Researcher: The target is pyrroloquinoline quinone biosynthesis protein PqqD from sulfur-oxidizing symbionts: MQHETLNISSRARFRTVGSEGVVVQVERGEVMVVNGVGLRVLELVKESGSRNAIIQQLSSEYETGSANVTQQVDDYIEELYAWGILEQPETVPGE

The starting antibody Fv, numbered sequentially along each chain, is: VH: EVQLQESGPGLVKPGGSLSLSCAASGFTFSDYLMSWVRQTPERGLEWVAYISRRGTPVYAPSTVKGRFTVSRDNAKNTLYLQMNSLTSEDTAVYYCAALRWVGDELSDYWGQGTLVTVSS VL: DIQMTQSPASLSASVGDRVTITCRASENIRDYLAWYQQKPGKSPKLLVYNADSLAEGVPSRFSGSGSGTDFSLTISSLQPEDFATYYCQHDYDIYWTFGSGTKLEIK

Modelled complex:
């Protein structure tokens, strides 16, 4: 199933540390170290929350291997869900 | 019934090294994010590091500068802090702490603290 | 780094008083703020998380409020056991920062 709407968990934190990204899911007690592309994906989730918009933006920014961008993003999204960094939105009136 | 017990109270000369451990009991250690927090009267509470359930550490950027290593052994229910190249600014009471969300509630446990003194 | 500024640094009050202490973050941290109580010779104890949620076993005279950059902890009717140092702490970032503390003393 495609995860078109993407939300960063309210229990997840991330930032740049040196040349890497560090992501913490405080509820699950998990820490993930990600590369620059991984951090960029998280920034784009925060900005738009749209899988298709992220793939389009990354395809324009990282033209190497563009035929694989969709699969690489989808694989990463699945990993982020497995680690609890992304969560399905709760049903909330007005949001 | 829950206990976190720091070990290794120590007096160390500048430039020296010291290892701290924190033994845990009364809870499922491997379910908790673990941390080290230190305290002086002048600086108050200062986070040093935490370590994920799987052993991935995060360090305070200005405090440790590659001198400290946090690790854990889930089989022994023990948290460790290796401190190298110590200076007088590292003199403090060191606490170990455990943190876990259960549903919408946050729970934490703290040890009683152990004094580390770095002095000539 | 996000800095936490607490005020006042110390405060004298009498049993039964209403006491409010404040904490200001250098950046918007939403509601990702905790308050800790520490009595002399003891380790810190969590009082409030997520700005306004009381930890288990914390008396209802304690309340937290605020969001964004400005937060407060209020004790509605001070009890003898409430004389302690209080610290705020954010977890909005992967780096955690405590405030400098507010020492609450008997007047």
């Amino acid at each position: 199933m495609q995860h078109e709407t993407l939300n960063i968990s309210s229990r997840a934190r991330f930032r740049t540390v040196g040349s890497e990204g560090v992501v913490v899911q405080v509820e699950r007690g998990e820490v993930m170290v990600v590369n620059g592309v991984g951090l960029r994906v998280l920034e784009l989730v925060k900005e738009s929350g749209s899988r298709n918009a992220i793939i389009q933006q990354l395809s324009s920014e990282y033209e190497t291997g563009s035929a694989n961008v969709t699969q690489q993003v989808d694989d990463y999204i699945e990993e982020l869900y497995a680690w609890g960094i992304l969560e399905q939105p709760e049903t909330v009136p007005g949001e | 019934e829950v206990q976190l017990q720091e070990s290794g109270p120590g007096l160390v000369k500048p430039g020296g090294s010291l290892s701290l451990s924190c033994a845990a009991s009364g809870f499922t250690f491997s379910d908790y994010l673990m941390s080290w927090v230190r305290q002086t009267p002048e600086r108050g509470l200062e986070w040093v590091a935490y370590i994920s359930r799987r052993g991935t550490p995060v360090y305070a950027p200005s405090t440790v500068k590659g001198r400290f290593t946090v690790s854990r052994d889930n089989a022994k229910n023990t948290l460790y802090l290796q401190m190298n190249s110590l200076t007088s600014e590292d003199t403090a009471v060191y606490y170990c702490a455990a943190l876990r969300w259960v549903g919408d509630e946050l729970s934490d446990y703290w040890g009683q603290g152990t004094l580390v003194t770095v002095s000539s | 780094d996000i800095q936490m500024t607490q005020s006042p640094a110390s405060l004298s009050a009498s049993v039964g008083d209403r006491v409010t202490i404040t904490c200001r973050a250098s950046e918007n941290i939403r509601d990702y703020l905790a308050w800790y109580q520490q009595k002399p010779g003891k380790s810190p104890k969590l009082l409030v998380y997520n700005a306004d949620s009381l930890a288990e076993g914390v008396p209802s005279r304690f309340s937290g409020s605020g969001s964004g950059t400005d937060f407060s902890l209020t004790i509605s009717s001070l009890q003898p056991e409430d004389f302690a140092t209080y610290y705020c702490q954010h977890d909005y970032d992967i780096y955690w920062t405590f405030g400098s503390g507010t020492k609450l003393e008997i007047k």

Modeller: All structures and binding effects here come from computation rather than measurement.

Researcher: What happens with heavy tryptophan 101 to tyrosine and light asparagine 50 to tyrosine?

Modeller: Predicted affinity increases, and this design becomes the parent sequence. Heavy Tyr101 keeps the tryptophan's contact with target Glu27 but leaves Arg11. Light Asn50 only grazes target Arg11, whereas Tyr50 lies against both residues and hydrogen-bonds to Glu27. Light Asp31 also gains a salt bridge to target Arg11. The longer reach of light Tyr50 may help, though neither mutation is isolated.

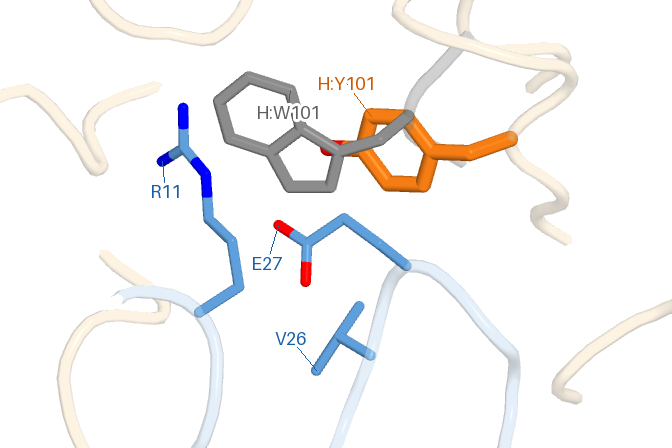
Heavy tryptophan 101 (old, gray) to tyrosine (new, orange), with target Arg11, Val26 and Glu27 in blue. Here and below, any dashes link polar atoms that lie close in one sampled model; the text counts only contacts that most of the models share.

Researcher: And light tyrosine 50 to asparagine with light tyrosine 95 to leucine?

Modeller: That design is predicted to bind far more weakly. It removes the rings touching target Arg11 and Glu27 at one site and Arg15 at another. No reliable bound structure emerges, so the new contacts are unknown.

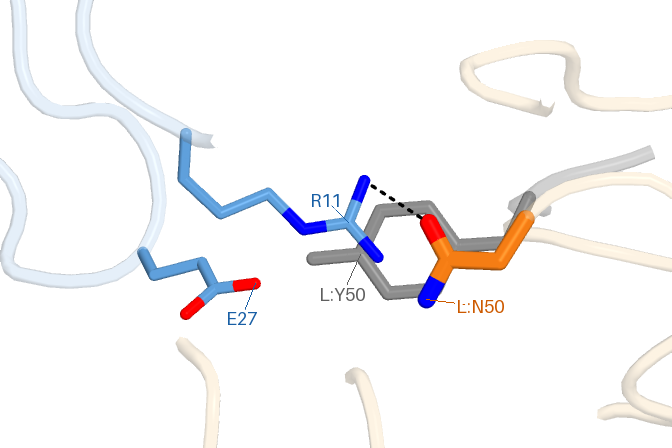
Light tyrosine 50 to asparagine, with target Arg11 and Glu27.

Researcher: What about light aspartate 31 to tryptophan and light tyrosine 32 to leucine?

Modeller: Predicted affinity is essentially unchanged, and the parent sequence stays. Light Trp31 replaces the salt bridge to target Arg11 with packing. Light Leu32 merely brushes target Ser10, losing the tyrosine's hydrogen bond to that backbone and its packing against Arg11 and Arg13. New hydrogen bonds from light Tyr50 and Tyr92 to those arginines may compensate.

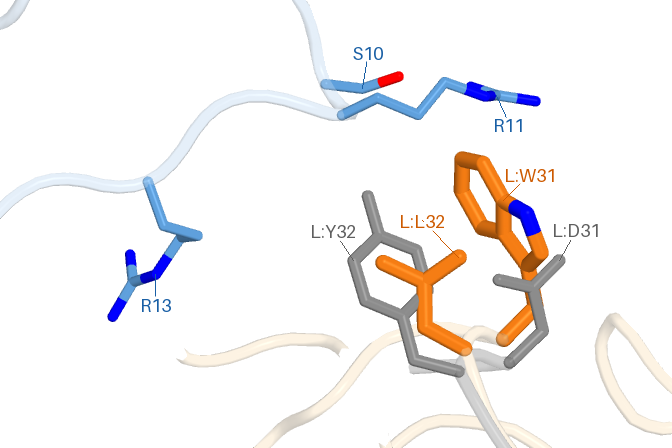
Light aspartate 31 to tryptophan and tyrosine 32 to leucine, with target Ser10, Arg11 and Arg13.

Researcher: How do heavy threonine 56 to asparagine and heavy tyrosine 101 to glycine fare?

Modeller: They are expected to reduce affinity. Heavy Asn56 stays against target Val31 and adds a hydrogen bond to its backbone, while heavy Gly101 trades packing against target Glu27 for a bond between backbones. Losing the ring and making the loop more flexible may cost more than those bonds return.

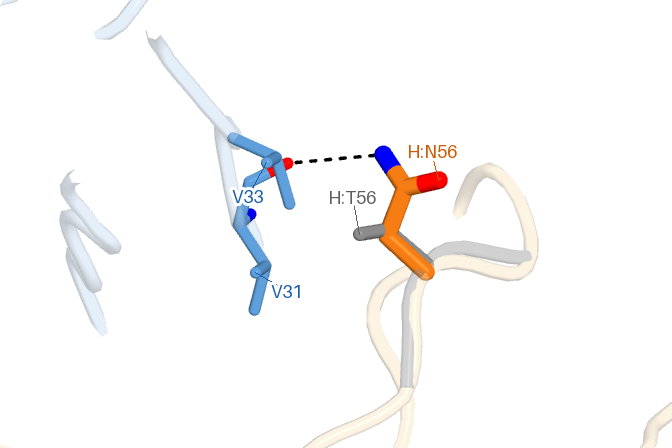
Heavy threonine 56 to asparagine, with target Val31 and Val33.

Researcher: And heavy valine 58 to isoleucine with light tyrosine 32 to leucine?

Modeller: This pair is predicted to bind worse. The larger heavy Ile58 reaches target Val22 as well as Val31, but light Leu32 keeps only target Arg13, losing Ser10 and Arg11. Salt bridges from light Asp31 and Asp91 also disappear, so polar losses may outweigh the added hydrophobic contact.

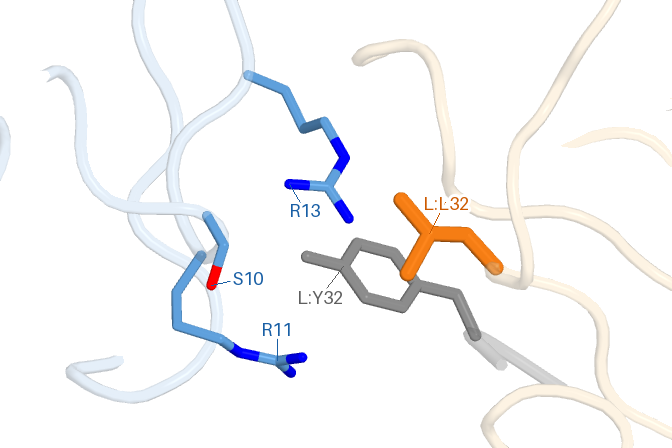
Light tyrosine 32 to leucine, with target Ser10, Arg11 and Arg13.

Researcher: What about heavy aspartate 108 to asparagine and light aspartate 31 to asparagine?

Modeller: The design is predicted to bind more tightly, and both mutations join the parent sequence. Heavy residue 108 has no stable target contact in either form, and light Asn31 gives up the salt bridge to target Arg11. Nearby, light Arg30 and Tyr32 settle against target Ser10, while other packing is lost. Each mutation removes a negative charge, but the contacts do not clearly explain the gain.

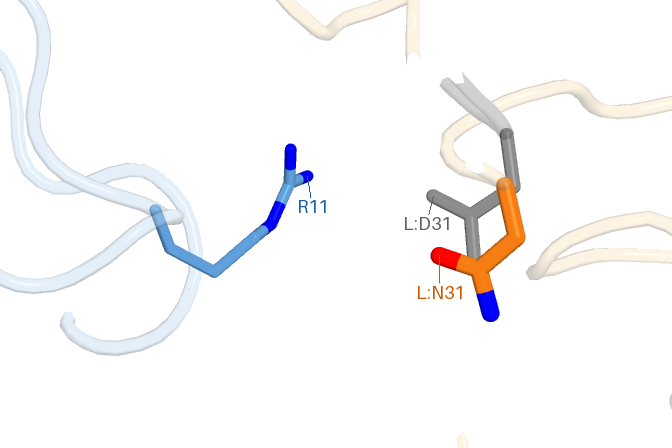
Light aspartate 31 to asparagine, with target Arg11.

Researcher: What follows from heavy serine 52 to leucine and heavy arginine 53 to tyrosine?

Modeller: Predicted affinity decreases sharply. The antibody shifts, and heavy Leu52 meets target Val24 and Gly29 instead of Glu30 and Val31. Heavy Tyr53 touches target Arg28 and Gly29 but lacks the arginine's hydrogen bonds to their backbones and its salt bridge to Glu30. This stretch of CDR-H2 may need a small residue beside a positive one.

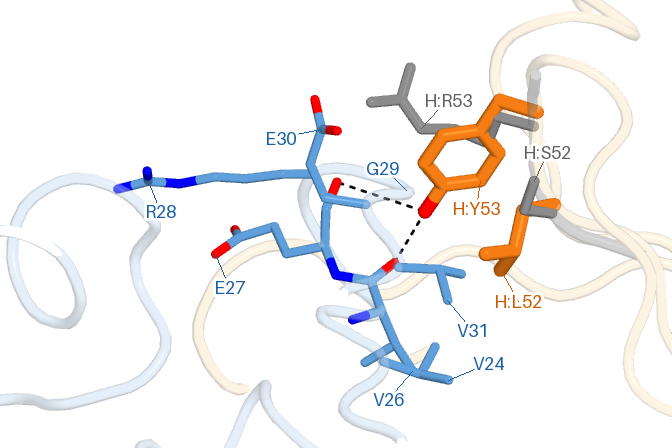
Heavy serine 52 to leucine and arginine 53 to tyrosine, with the old binder laid onto the new pose near target Val24 and Arg28 through Val31.

Researcher: And heavy leucine 33 to glutamine with light isoleucine 94 to tyrosine?

Modeller: By the model, this design is much less likely to bind. In the parent sequence, heavy Leu33 covers target Gly29, and light Ile94 nestles among target Arg13, Arg15 and Val24. Added polarity or bulk may spoil those fits, but there is no dependable structure to show it.

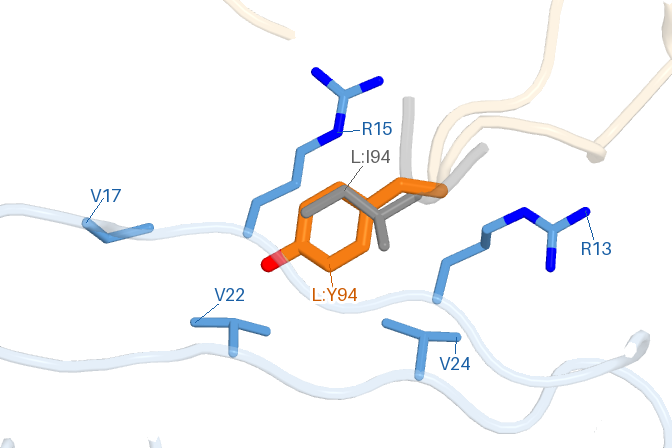
Light isoleucine 94 to tyrosine, with target Arg13, Arg15, Val17, Val22 and Val24.

Researcher: How about heavy tyrosine 101 to phenylalanine and light tyrosine 50 to asparagine?

Modeller: They are expected to reduce affinity greatly. Heavy Phe101 preserves the packing against target Glu27, whereas light Asn50 loses the tyrosine's hydrogen bonds to target Arg11 and Glu27. That suggests asparagine is too short to bridge the pair, although the missing heavy-chain hydroxyl could also matter.

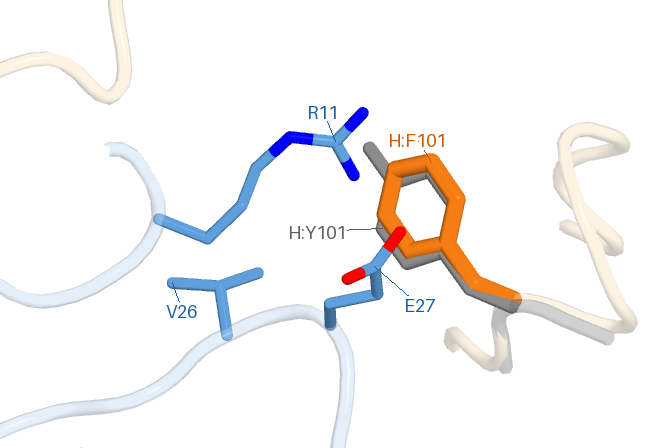
Heavy tyrosine 101 to phenylalanine, with target Arg11, Val26 and Glu27.

Researcher: What do light tyrosine 32 to histidine and light tyrosine 95 to histidine do?

Modeller: The result is predicted to bind far worse. Light His32 keeps target Arg11 but loses Ser10, while light His95 stays against target Arg15 and adds a hydrogen bond. Light Asp93 loses its salt bridge to target Arg13. The smaller rings may support this network less well.

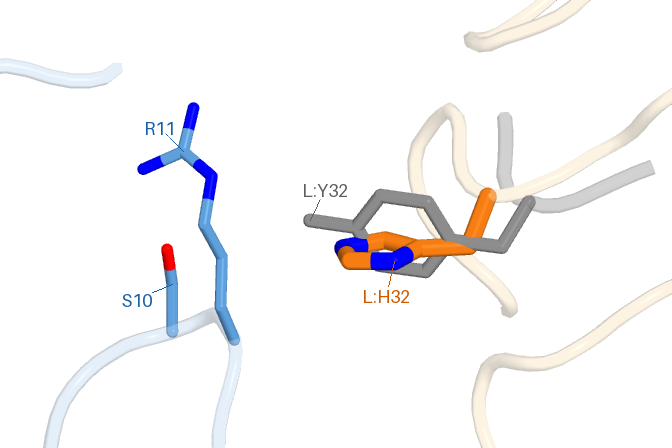
Light tyrosine 32 to histidine, with target Ser10 and Arg11.

Researcher: And heavy tyrosine 101 to phenylalanine with light tyrosine 95 to proline?

Modeller: Binding is much less likely, by the model. The tyrosines rest against target Glu27 and Arg15 respectively, and their replacements cannot be placed with confidence. Proline removes an aromatic face and restricts the backbone, which could distort CDR-L3.

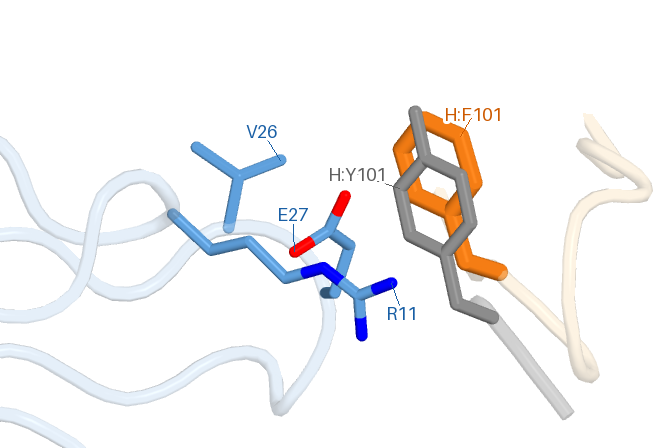
Heavy tyrosine 101 to phenylalanine, beside target Arg11, Val26 and Glu27.

Researcher: What about heavy tyrosine 50 to isoleucine and light tyrosine 95 to phenylalanine?

Modeller: Predicted affinity decreases steeply. Heavy Ile50 still touches target Val24, and light Phe95 still touches target Arg15. Elsewhere, heavy Arg54 leaves target Trp83 and light Tyr32 loses its hydrogen bond to target Ser10, while new packing appears at target Val26. These exchanges do not readily explain so large a drop.

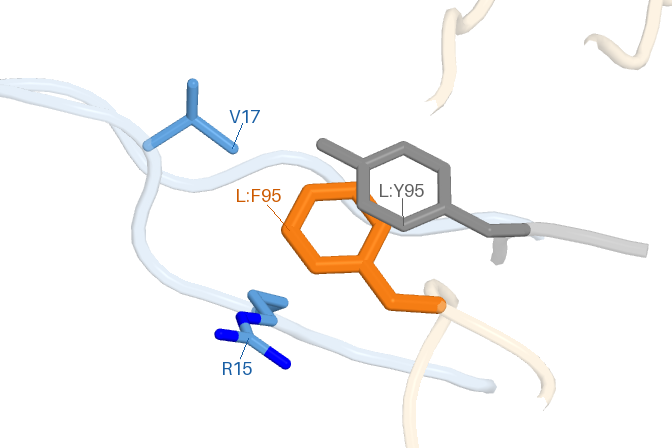
Light tyrosine 95 to phenylalanine, with target Arg15 and Val17.

Researcher: How do heavy arginine 54 to proline and light tyrosine 32 to histidine fare?

Modeller: This design is predicted to bind much more weakly. Heavy Pro54 loses the arginine's salt bridge to target Glu30 and its contact with Trp83. Light His32 hydrogen-bonds to target Arg13 and the Ser10 backbone but lacks the tyrosine's packing. Lost charge pairing and lost surface contact may both contribute.

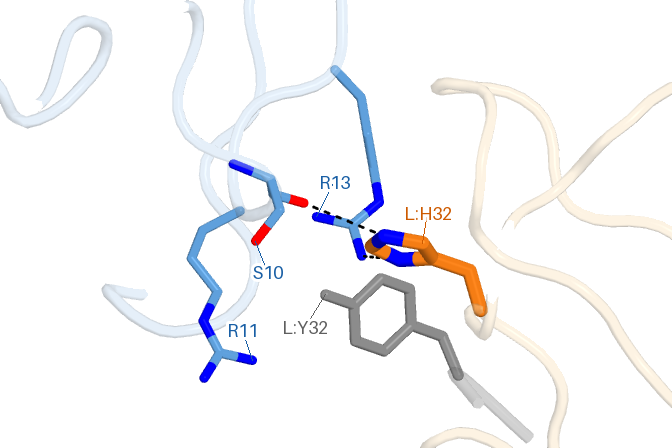
Light tyrosine 32 to histidine, with target Ser10, Arg11 and Arg13.

Researcher: And light tyrosine 92 to isoleucine with light tyrosine 95 to phenylalanine?

Modeller: A large reduction in affinity is expected. Light Tyr92 lies against target Arg13 and hydrogen-bonds to it, whereas isoleucine scarcely reaches it. Light Asp93 also loses its salt bridge there. Light Phe95 retains target Arg15, so the visible damage centres on Arg13, though its missing hydroxyl may count too.

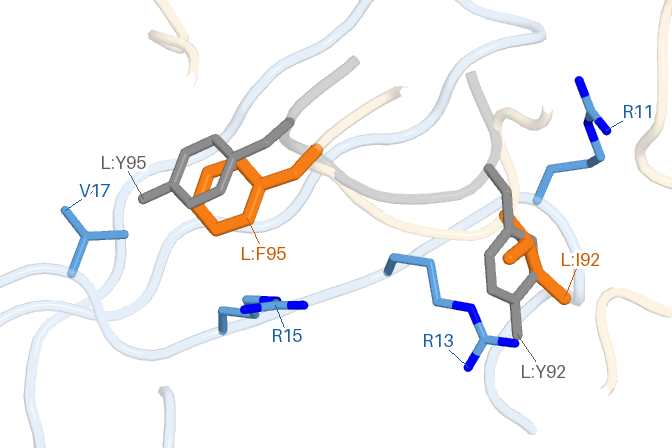
Light tyrosine 92 to isoleucine and tyrosine 95 to phenylalanine, with target Arg11, Arg13, Arg15 and Val17.

Researcher: What happens with light tyrosine 32 to glycine and light tyrosine 50 to isoleucine?

Modeller: The design is predicted to bind far worse. Neither replacement holds a lasting contact, whereas the tyrosines together engage target Ser10, Arg11 and Glu27. Glycine has no side chain and isoleucine no polar tip, which probably leaves this polar patch poorly matched.

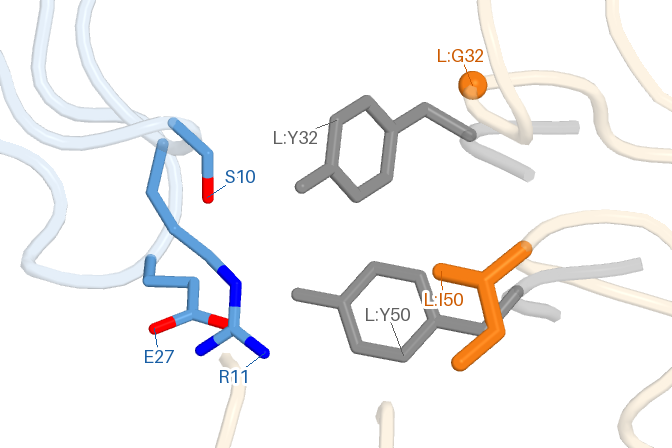
Light tyrosine 32 to glycine and tyrosine 50 to isoleucine, with target Ser10, Arg11 and Glu27.

Researcher: Which design is best overall?

Modeller: The one carrying heavy Tyr101 and Asn108 with light Asn31 and Tyr50. It is predicted to bind far more tightly than the start, with moderate confidence in its modelled interface.

Its sequence is: VH: EVQLQESGPGLVKPGGSLSLSCAASGFTFSDYLMSWVRQTPERGLEWVAYISRRGTPVYAPSTVKGRFTVSRDNAKNTLYLQMNSLTSEDTAVYYCAALRYVGDELSNYWGQGTLVTVSS VL: DIQMTQSPASLSASVGDRVTITCRASENIRNYLAWYQQKPGKSPKLLVYYADSLAEGVPSRFSGSGSGTDFSLTISSLQPEDFATYYCQHDYDIYWTFGSGTKLEIK

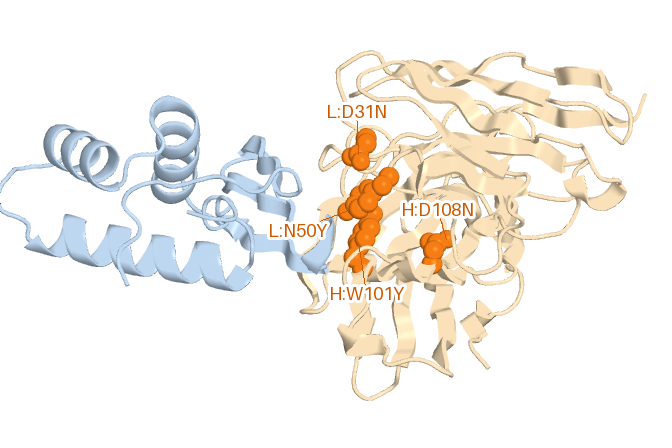
The whole final complex, with the target pale blue, the binder pale orange and side chains that differ from the start as orange spheres.

Researcher: What does this target want from a binder?

Modeller: On the light chain, the predictions favor tyrosines at 50, 92 and 95, whose rings and hydroxyls plausibly suit target Arg11, Arg13, Arg15 and Glu27. Light Tyr32 covers target Ser10, although leucine there is tolerated alongside light Trp31. Light Asp91 and Asp93 pair with the target arginines, while light Ile94 supplies compact hydrophobic packing.

On the heavy chain, they favor a small Ser52 and positive Arg53 and Arg54 around target Glu30, with a ring at heavy 101 against target Glu27. Heavy Leu33, Tyr50, Thr56 and Val58 cover target Gly29, Val24 and Val31. Neutral asparagines at heavy 108 and light 31 are jointly preferred over aspartates.

Because the mutations come in pairs, individual preferences remain inferences. The predictions argue against replacing light Tyr50 or Tyr95, even with phenylalanine at 95, against removing the CDR-H2 arginines, and against putting glycine or proline at the contact positions tried.